# Shaping a nanobody against dihydroneopterin aldolase

The surface covered by our starting nanobody takes in the end of a helix and two neighboring loops, where polar side chains mingle with exposed hydrophobic ones. It belongs to 7,8-dihydroneopterin aldolase from Sphingobacteriaceae. Every structure and every shift in binding described here is a computer prediction, not an experimental observation.

Target sequence: MLKVALHDVKFYAYHGFYAEEQILGGKYLVDVEVIFNPKKVDDDLVNTVNYEELYSILSAEMKQPRKLLETLVQEMIDQITQKFPFLAQVKIGLKKLNPPLPGEVGYSLVEITWIKEA

Starting nanobody: QVQLQESGGGLVQAGGSLRLSCAASGSSVSTNNVTWYRQAPGKQREWVATMLSNGIPQYASSVEGRFTLSRDNAKNTVYLQMNSLKPEDTAVYYCNLYDDTKPYWGQGTQVTVSS

The two are predicted to dock like this:
């Protein structure tokens, strides 16, 4: 199986439950990994998922503010699996840098792994 | 507005063949992914095959080798040639076109395979 991935995709966005997050925004990193069976043509592997297309979906979803980061990650998965229904697996991790917690925390993580049912 | 119209469904004996068509208007089959799904009574909608915009087809394992996608850009239509049909292939077949971040659906066409 072939993996196509983008790691540490940087965004500034206005997600979050608290008003300060929605007004001031924050820094986010997104990881996306997709797994599928590649098509072989004339002894060459043909990559059927372009990472630019993955980026476009992540970018579009990051422009839509969400209160819950879990909702945002699920929407990204839904869009990717609708566009590429042949994928076997999609994993998306969303890191919020410097989250609004009482201590010093580098990031919080929400991650969903979607696996196609047989 | 984007519209999809499936056609070519019907009743066929097991081992027979049908060719489904998905005709699009308002969007192009040459620049967008077009996917066939099917849904049998009481079951969830199942992915069948996808024609990628670059012309590379993808098939579910249950139909690979029996079903073949093709595309006619001049008619803005994607075809699903279904050979060696089995009673398990009985379903309503839906075509889907994914344009940017928006999916569009047809109304479906019934395929019934009798033993």
């Amino acid at each position: 199986m072939l993996k196509v991935a983008l790691h540490d995709v940087k965004f500034y966005a206005y997600h979050g439950f608290y008003a300060e997050e929605q007004i001031l925004g924050g820094k986010y990193l997104v990881d996306v990994e997709v797994i599928f069976n590649p098509k072989k043509v004339d002894d060459d592997l043909v990559n059927t998922v372009n990472y630019e297309e993955l980026y476009s979906i992540l970018s579009a979803e990051m422009k839509q503010p969400r209160k819950l980061l879990e909702t945002l990650v699920q929407e990204m998965i839904d869009q990717i699996t609708q566009k590429f229904p042949f994928l076997a697996q999609v994993k998306i991790g969303l890191k919020k840098l410097n989250p609004p917690l009482p201590g010093e925390v580098g990031y919080s993580l929400v991650e969903i792994t979607w696996i196609k049912e047989a | 507005q984007v519209q999809l119209q499936e056609s070519g469904g019907g009743l066929v004996q097991a081992g027979g063949s049908l060719r489904l068509s998905c005709a699009a208007s308002g969007s192009s089959v040459s620049t967008n992914n077009v996917t066939w799904y099917r849904q049998a009574p009481g079951k969830q909608r199942e992915w069948v095959a996808t024609m990628l915009s670059n012309g590379i087809p993808q098939y579910a394992s249950s139909v690979e080798g029996r079903f073949t996608l093709s595309r006619d850009n001049a008619k803005n239509t994607v075809y699903l040639q279904m050979n060696s049909l089995k009673p398990e292939d009985t379903a309503v077949y839906y075509c889907n076109l994914y344009d940017d971040t928006k999916p569009y659906w047809g109304q479906g066409t019934q395929v019934t395979v009798s033993s």

Residues are numbered sequentially along each chain, not by an antibody scheme. At the outset, the binder's Thr35, Tyr37 and Trp47 surround the target's Pro85, while Trp47, Leu52 and Gln58 cover target Phe86. Binder Ile56 lies against target Lys39, Val46 and Thr48, and binder Asn33 and Tyr98 engage the helix carrying Gln79, Gln82 and Lys83. Each variant is built on the best design so far, the incumbent, and compared with it.

## Asparagine 33 to tyrosine, aspartate 100 to glutamate

What happens when a side chain in CDR1 and another in CDR3 both grow? The variant is expected to be a far weaker binder, and the starting design stays. Asn33 donates a hydrogen bond to the backbone of target Lys83, which Asp100 only grazes. With both changed, no reliable pose emerges. A ring may fit poorly where a short amide reaches the backbone, but neither change can be blamed alone.

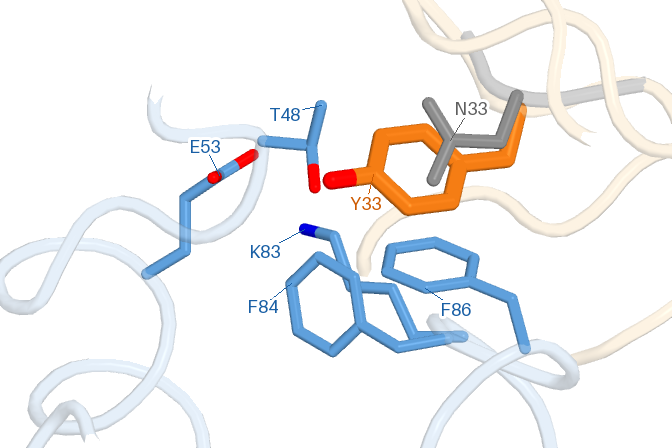
Asparagine 33 to tyrosine is laid onto the earlier pose near target Lys83, Phe84 and Phe86, with the old side chain gray, the new one orange and the target's residues blue. The close-ups each come from a single predicted structure, whose polar contacts are dashed; a bond that most other predictions lack is treated as absent in the text.

## Aspartate 99 to arginine, threonine 101 to tyrosine

How does CDR3 take a charge reversal together with a new ring? The modelled interaction gets stronger, and both changes enter the incumbent. Position 99 has no lasting target contact before or after. Thr101 merely brushes target Ala60 and Gln79, whereas Tyr101 lies against Ser56, Ile57 and Ala60 and hydrogen-bonds to Gln79 through its backbone. Binder Tyr98 gives up its bond to the Gln79 backbone. Covering a partly hydrophobic helix face is a plausible source of the gain, though Arg99 may contribute.

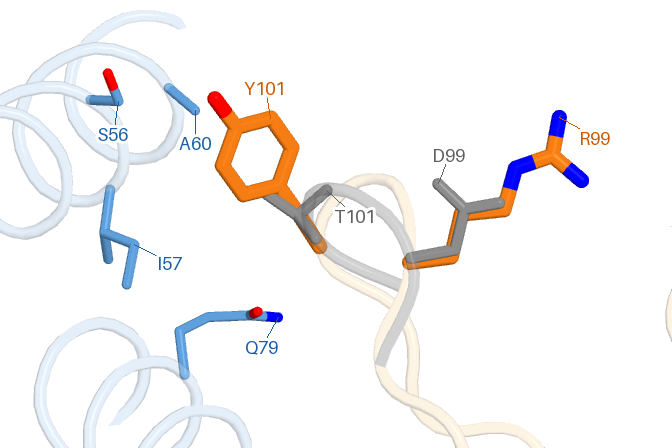
Threonine 101 to tyrosine and aspartate 99 to arginine are shown with target Ser56, Ile57, Ala60 and Gln79.

## Threonine 50 to phenylalanine

What does an aromatic ring do at the base of CDR2? This variant comes out far behind in the prediction and is set aside. Thr50 just skims target Pro85. Phe50 instead rests on Glu53, Ile57 and Lys83, with the binder docked differently, which suggests that the original arrangement has no room for it.

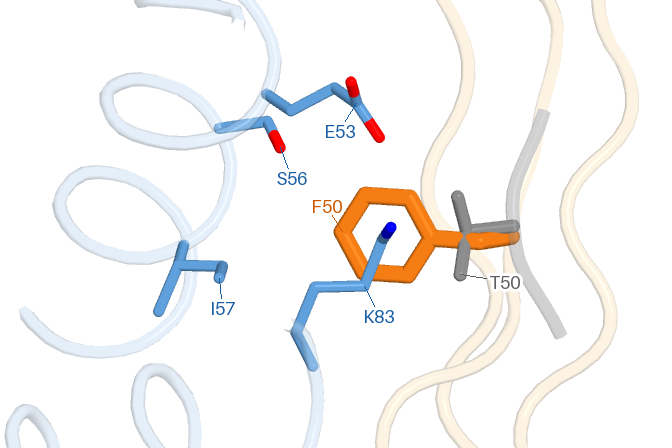
Threonine 50 to phenylalanine is shown by target Glu53, Ser56, Ile57 and Lys83, with the old binder laid onto the new pose.

## Threonine 35 to leucine

How does a more hydrophobic residue fare at this CDR1 position? Predicted binding falls far below the incumbent's, so threonine stays. Thr35 sits against target Pro85, and with leucine no dependable pose is found. Leucine suits proline chemically, so its extra length is a likelier problem.

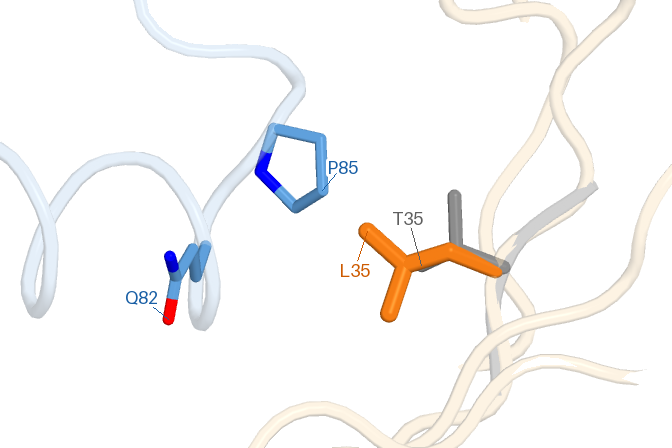
Threonine 35 to leucine is laid onto the earlier pose beside target Gln82 and Pro85.

## Glutamine 58 to tyrosine

What follows when an amide in CDR2 gives way to a phenol? The variant is expected to be a stronger binder and becomes the incumbent. Gln58 leans only on target Phe86. Tyr58 keeps that contact, extends across Lys39 and Thr48, and hydrogen-bonds to Thr48 and the backbone of Asn37. Binder Thr50 now settles against Phe86 too. Tyrosine seems to match this mixed surface, offering a ring to its nonpolar parts and a hydroxyl to its polar ones.

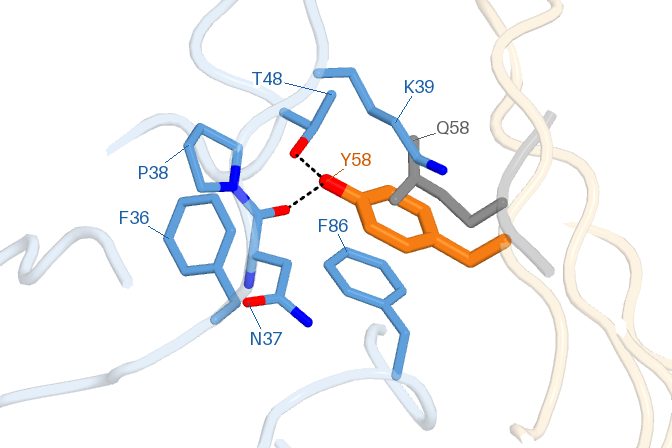
Glutamine 58 to tyrosine is shown among target Phe36, Asn37, Pro38, Lys39, Thr48 and Phe86.

## Proline 103 to glutamine

What comes of replacing the proline late in CDR3? The variant scores above the incumbent in the prediction and takes its place. Both residues rest on target Gln82, so the local contact explains little. Nearby, however, binder Tyr101 gains a hydrogen bond to the backbone of target Ser56. Releasing proline's backbone constraint may let the loop seat that tyrosine better.

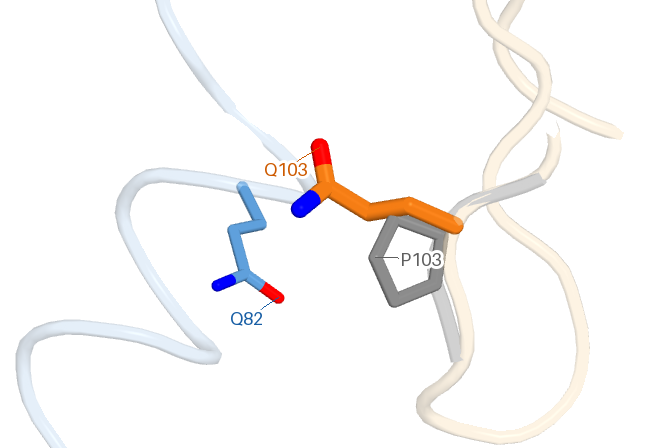
Proline 103 to glutamine is shown next to target Gln82.

## Tyrosine 101 to aspartate

How does a small acid compare with the ring in the middle of CDR3? The modelled interaction gets much weaker, and Tyr101 is retained. Its contacts with target Ser56, Ile57, Ala60 and Gln79 all disappear. The binder shifts to another pose, where Asp101 only flanks Lys39, Val46 and Phe86. A short, charged side chain is presumably a poor cover for isoleucine and alanine.

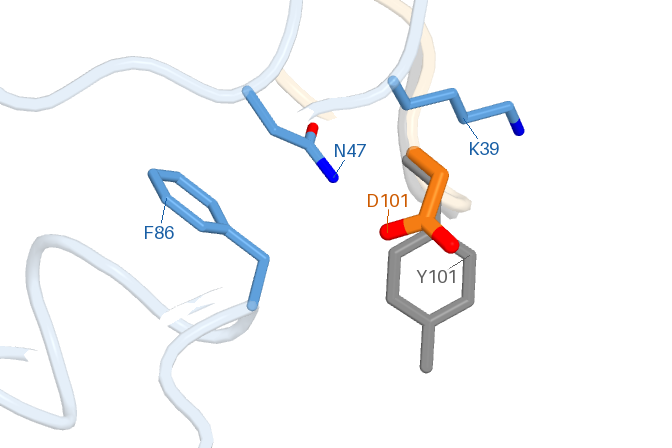
Tyrosine 101 to aspartate is shown near target Lys39, Asn47 and Phe86, with the old binder laid onto the new pose.

## Tyrosine 98 to lysine

What does a flexible, positive side chain do early in CDR3? It comes out far behind in the prediction and is dropped. Like the tyrosine, Lys98 hydrogen-bonds to target Gln79 and lies along Gln82 and Lys83, and it even adds a bond to Gln82. The losses are elsewhere. Binder Thr35 leaves target Pro85, and binder Tyr101, though now resting on Gln79, loses its hydrogen bonds to Ser56 and Gln79. The rigid ring at 98 may hold its neighbors in position, so a new local bond can be a poor trade.

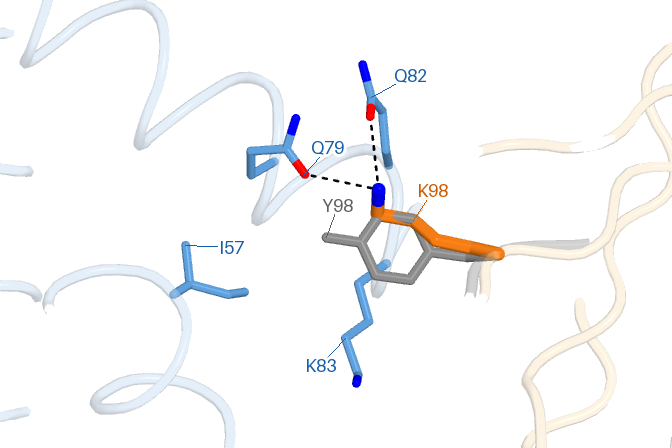
Tyrosine 98 to lysine is shown with target Ile57, Gln79, Gln82 and Lys83.

## Threonine 50 to isoleucine

What if this CDR2 threonine keeps its branched shape but loses its hydroxyl? The variant is expected to be a much weaker binder, leaving the incumbent in place. Thr50 touches target Phe86, while Ile50 yields no convincing pose. Isoleucine and phenylalanine are both larger and less polar than threonine, so either size or the missing hydroxyl could be responsible.

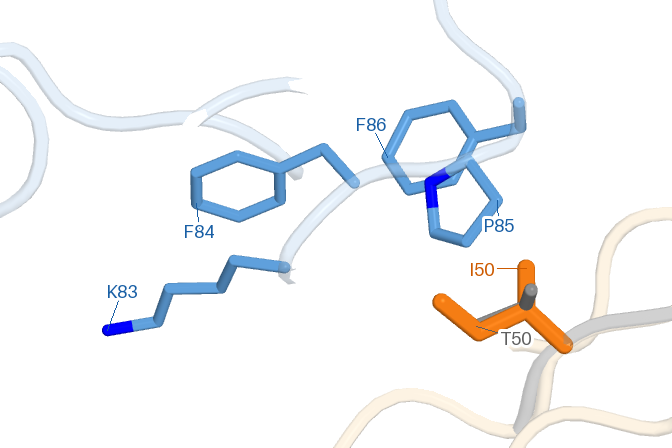
Threonine 50 to isoleucine is laid onto the earlier pose near target Lys83, Phe84, Pro85 and Phe86.

## Leucine 52 to proline

How does CDR2 respond to a constrained backbone? Predicted binding is about level, and the incumbent keeps leucine. Leu52 contacts target Thr48 and Phe86, but Pro52 reaches only Thr48. Binder Ile56 also leaves Thr48, and hydrogen bonds break from binder Pro57 to Lys39 and from Tyr58 to Asn37. In exchange, binder Asn54 bonds to Thr48, Tyr58 meets target Phe36, and binder Glu64 forms a salt bridge with Lys39. Gains and losses appear to cancel.

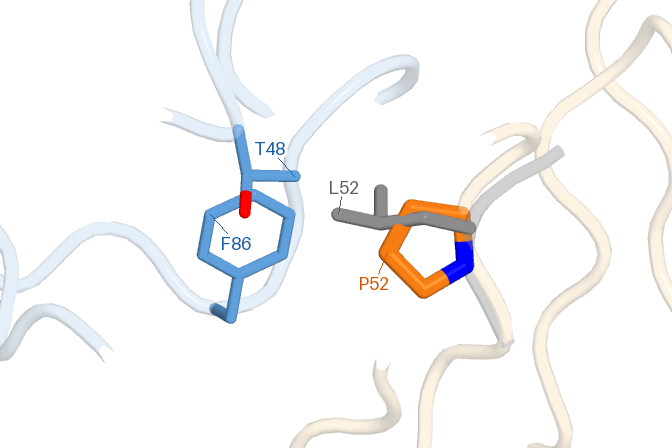
Leucine 52 to proline is shown beside target Thr48 and Phe86.

## Threonine 35 to arginine

What does a long, charged side chain do here in CDR1? The variant scores far below the incumbent in the prediction and is discarded. In place of Thr35 fitting against target Pro85, there is no trustworthy pose. Arginine and leucine differ sharply in polarity but both outsize threonine, which points to limited space.

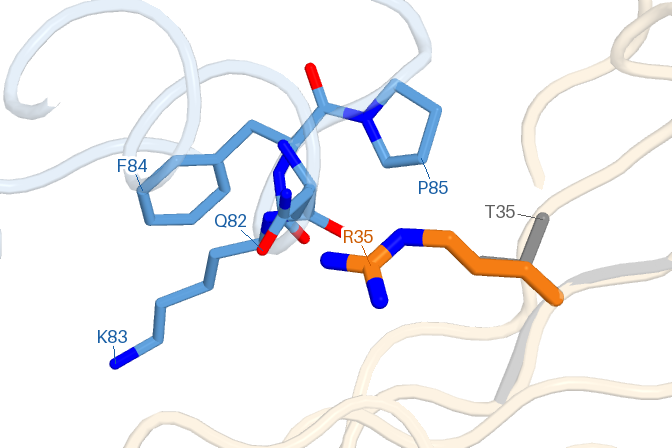
Threonine 35 to arginine is laid onto the earlier pose near target Gln82, Lys83, Phe84 and Pro85.

## Asparagine 54 to serine

What is the effect of trading one small polar residue for another in CDR2? The modelled interaction is essentially unchanged, and Asn54 stays. Neither side chain holds a stable contact with the target, so there is probably little to gain or lose in this swap.

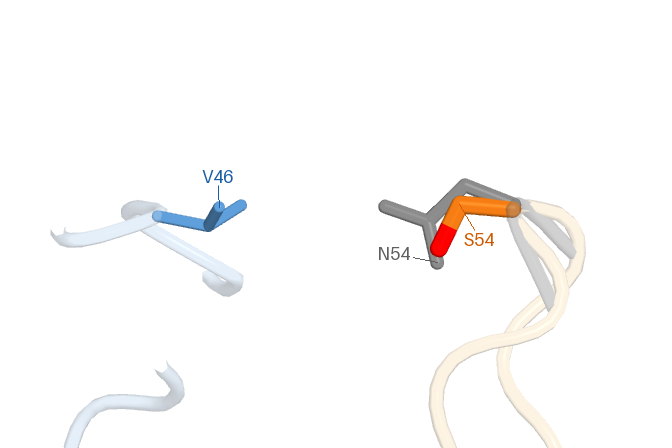
Asparagine 54 to serine is shown with target Val46.

## Threonine 35 to leucine, on the current incumbent

How does this CDR1 leucine behave alongside Tyr58 and Gln103? It again comes out far behind in the prediction, and threonine remains. As before, the fit of Thr35 against target Pro85 gives way to no reliable pose. The intervening changes apparently make no more room here.

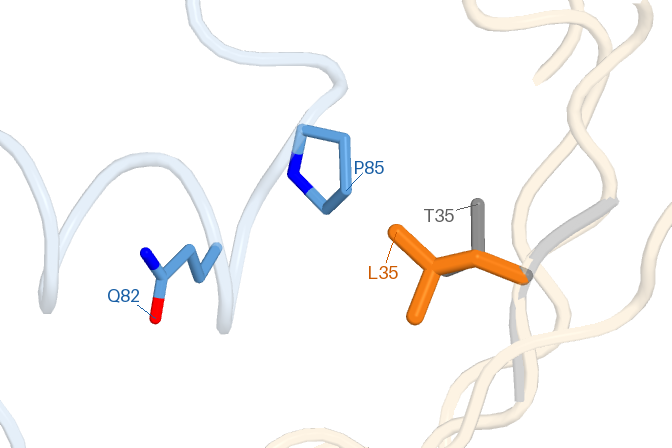
Threonine 35 to leucine is laid onto the incumbent's pose beside target Gln82 and Pro85.

## Tyrosine 98 to valine

What happens with a compact hydrophobic residue at this CDR3 position? The modelled interaction gets far weaker, so the incumbent stands. Val98 still touches target Gln82 but loses the tyrosine's contact with Lys83 and its hydrogen bond to Gln79. Valine lacks reach and lysine lacks rigidity, suggesting that the site favors a broad ring with a polar tip.

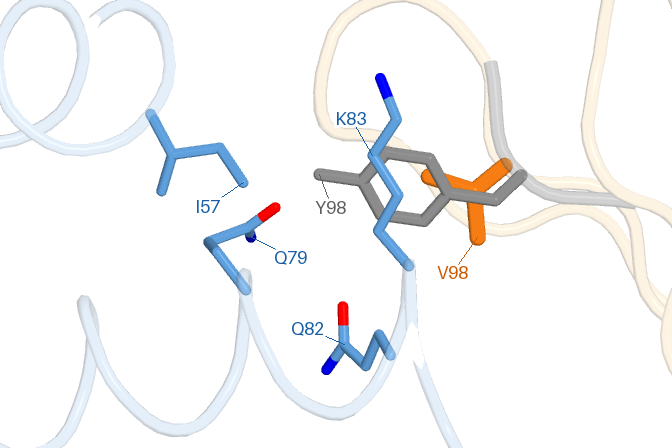
Tyrosine 98 to valine is shown with target Ile57, Gln79, Gln82 and Lys83.

## Tyrosine 58 to valine, tyrosine 98 to glutamate

What results from changing tyrosines in CDR2 and CDR3 together? The variant is expected to be a far weaker binder and is not kept. Tyr58 ties into target Asn37, Lys39, Thr48 and Phe86, and Tyr98 into Gln79, Gln82 and Lys83. Without them, no credible pose forms. Both losses may matter, but their shares cannot be separated.

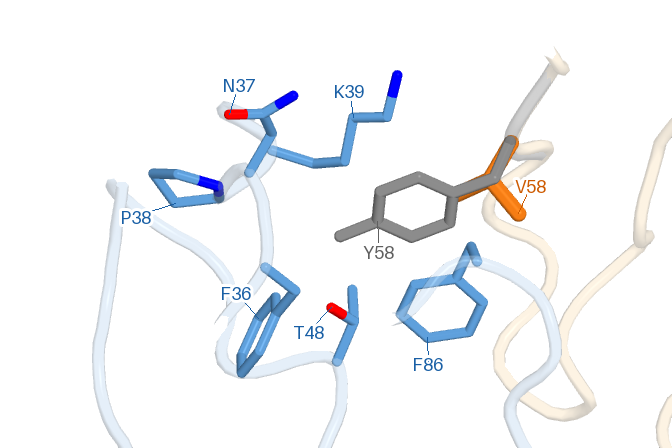
Tyrosine 58 to valine is laid onto the earlier pose among target Phe36, Asn37, Pro38, Lys39, Thr48 and Phe86.

## Asparagine 33 to glutamate, tyrosine 98 to asparagine

How does an acid in CDR1 combine with a small amide in CDR3? The pair scores far below the incumbent in the prediction, and neither change is adopted. The binder docks differently. Instead of Asn33's bond to the target Lys83 backbone, Glu33 rests on and hydrogen-bonds to target Tyr55 and forms a salt bridge with Lys63. Asn98 has no persistent contact, leaving the tyrosine's hold on Gln79, Gln82 and Lys83 unreplaced. The new pairings apparently cannot compensate, though neither change is isolated.

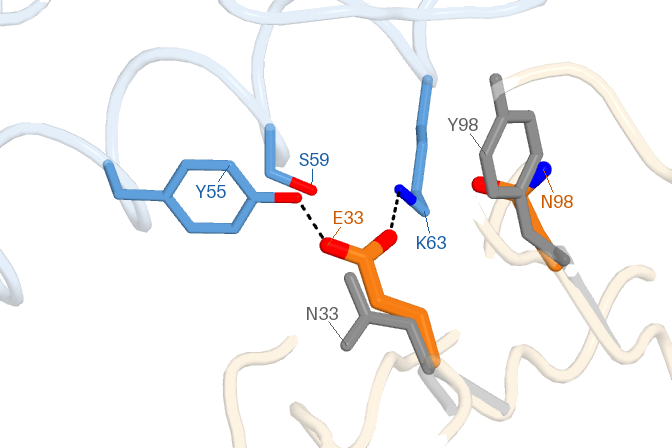
Asparagine 33 to glutamate and tyrosine 98 to asparagine are shown with target Tyr55, Ser59 and Lys63, the old binder laid onto the new pose.

## What this target wants from a binder

The best design carries Tyr58, Arg99, Tyr101 and Gln103. It is expected to be a far stronger binder than the start, and its interface is modelled with confidence.

Final nanobody: QVQLQESGGGLVQAGGSLRLSCAASGSSVSTNNVTWYRQAPGKQREWVATMLSNGIPYYASSVEGRFTLSRDNAKNTVYLQMNSLKPEDTAVYYCNLYRDYKQYWGQGTQVTVSS

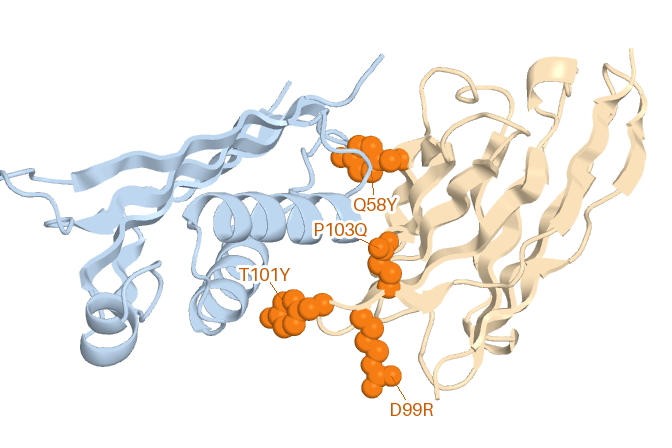
The final complex is shown with the target pale blue, the binder pale orange and the side chains that differ from the start as orange spheres.

The predictions favor binder tyrosines on the mixed polar and nonpolar patches: Tyr58 by target Asn37, Lys39, Thr48 and Phe86, Tyr98 along Gln79, Gln82 and Lys83, and Tyr101 over Ser56, Ile57 and Ala60. Glutamine is preferred to proline at binder position 103, possibly for the freedom it gives the loop.

Around target Pro85 and Phe86, they favor small threonines at binder positions 35 and 50. Binder Trp47 and Ile56 supply hydrophobic contacts and Asn33 a bond to the target backbone, though none is tested alone. Positions 52 and 54 tolerate the changes tried, and the value of Arg99 is unresolved.

The predictions weigh against enlarging positions 35 or 50, replacing the interface tyrosines with smaller or charged residues, and accepting a new contact at the cost of the surrounding fit.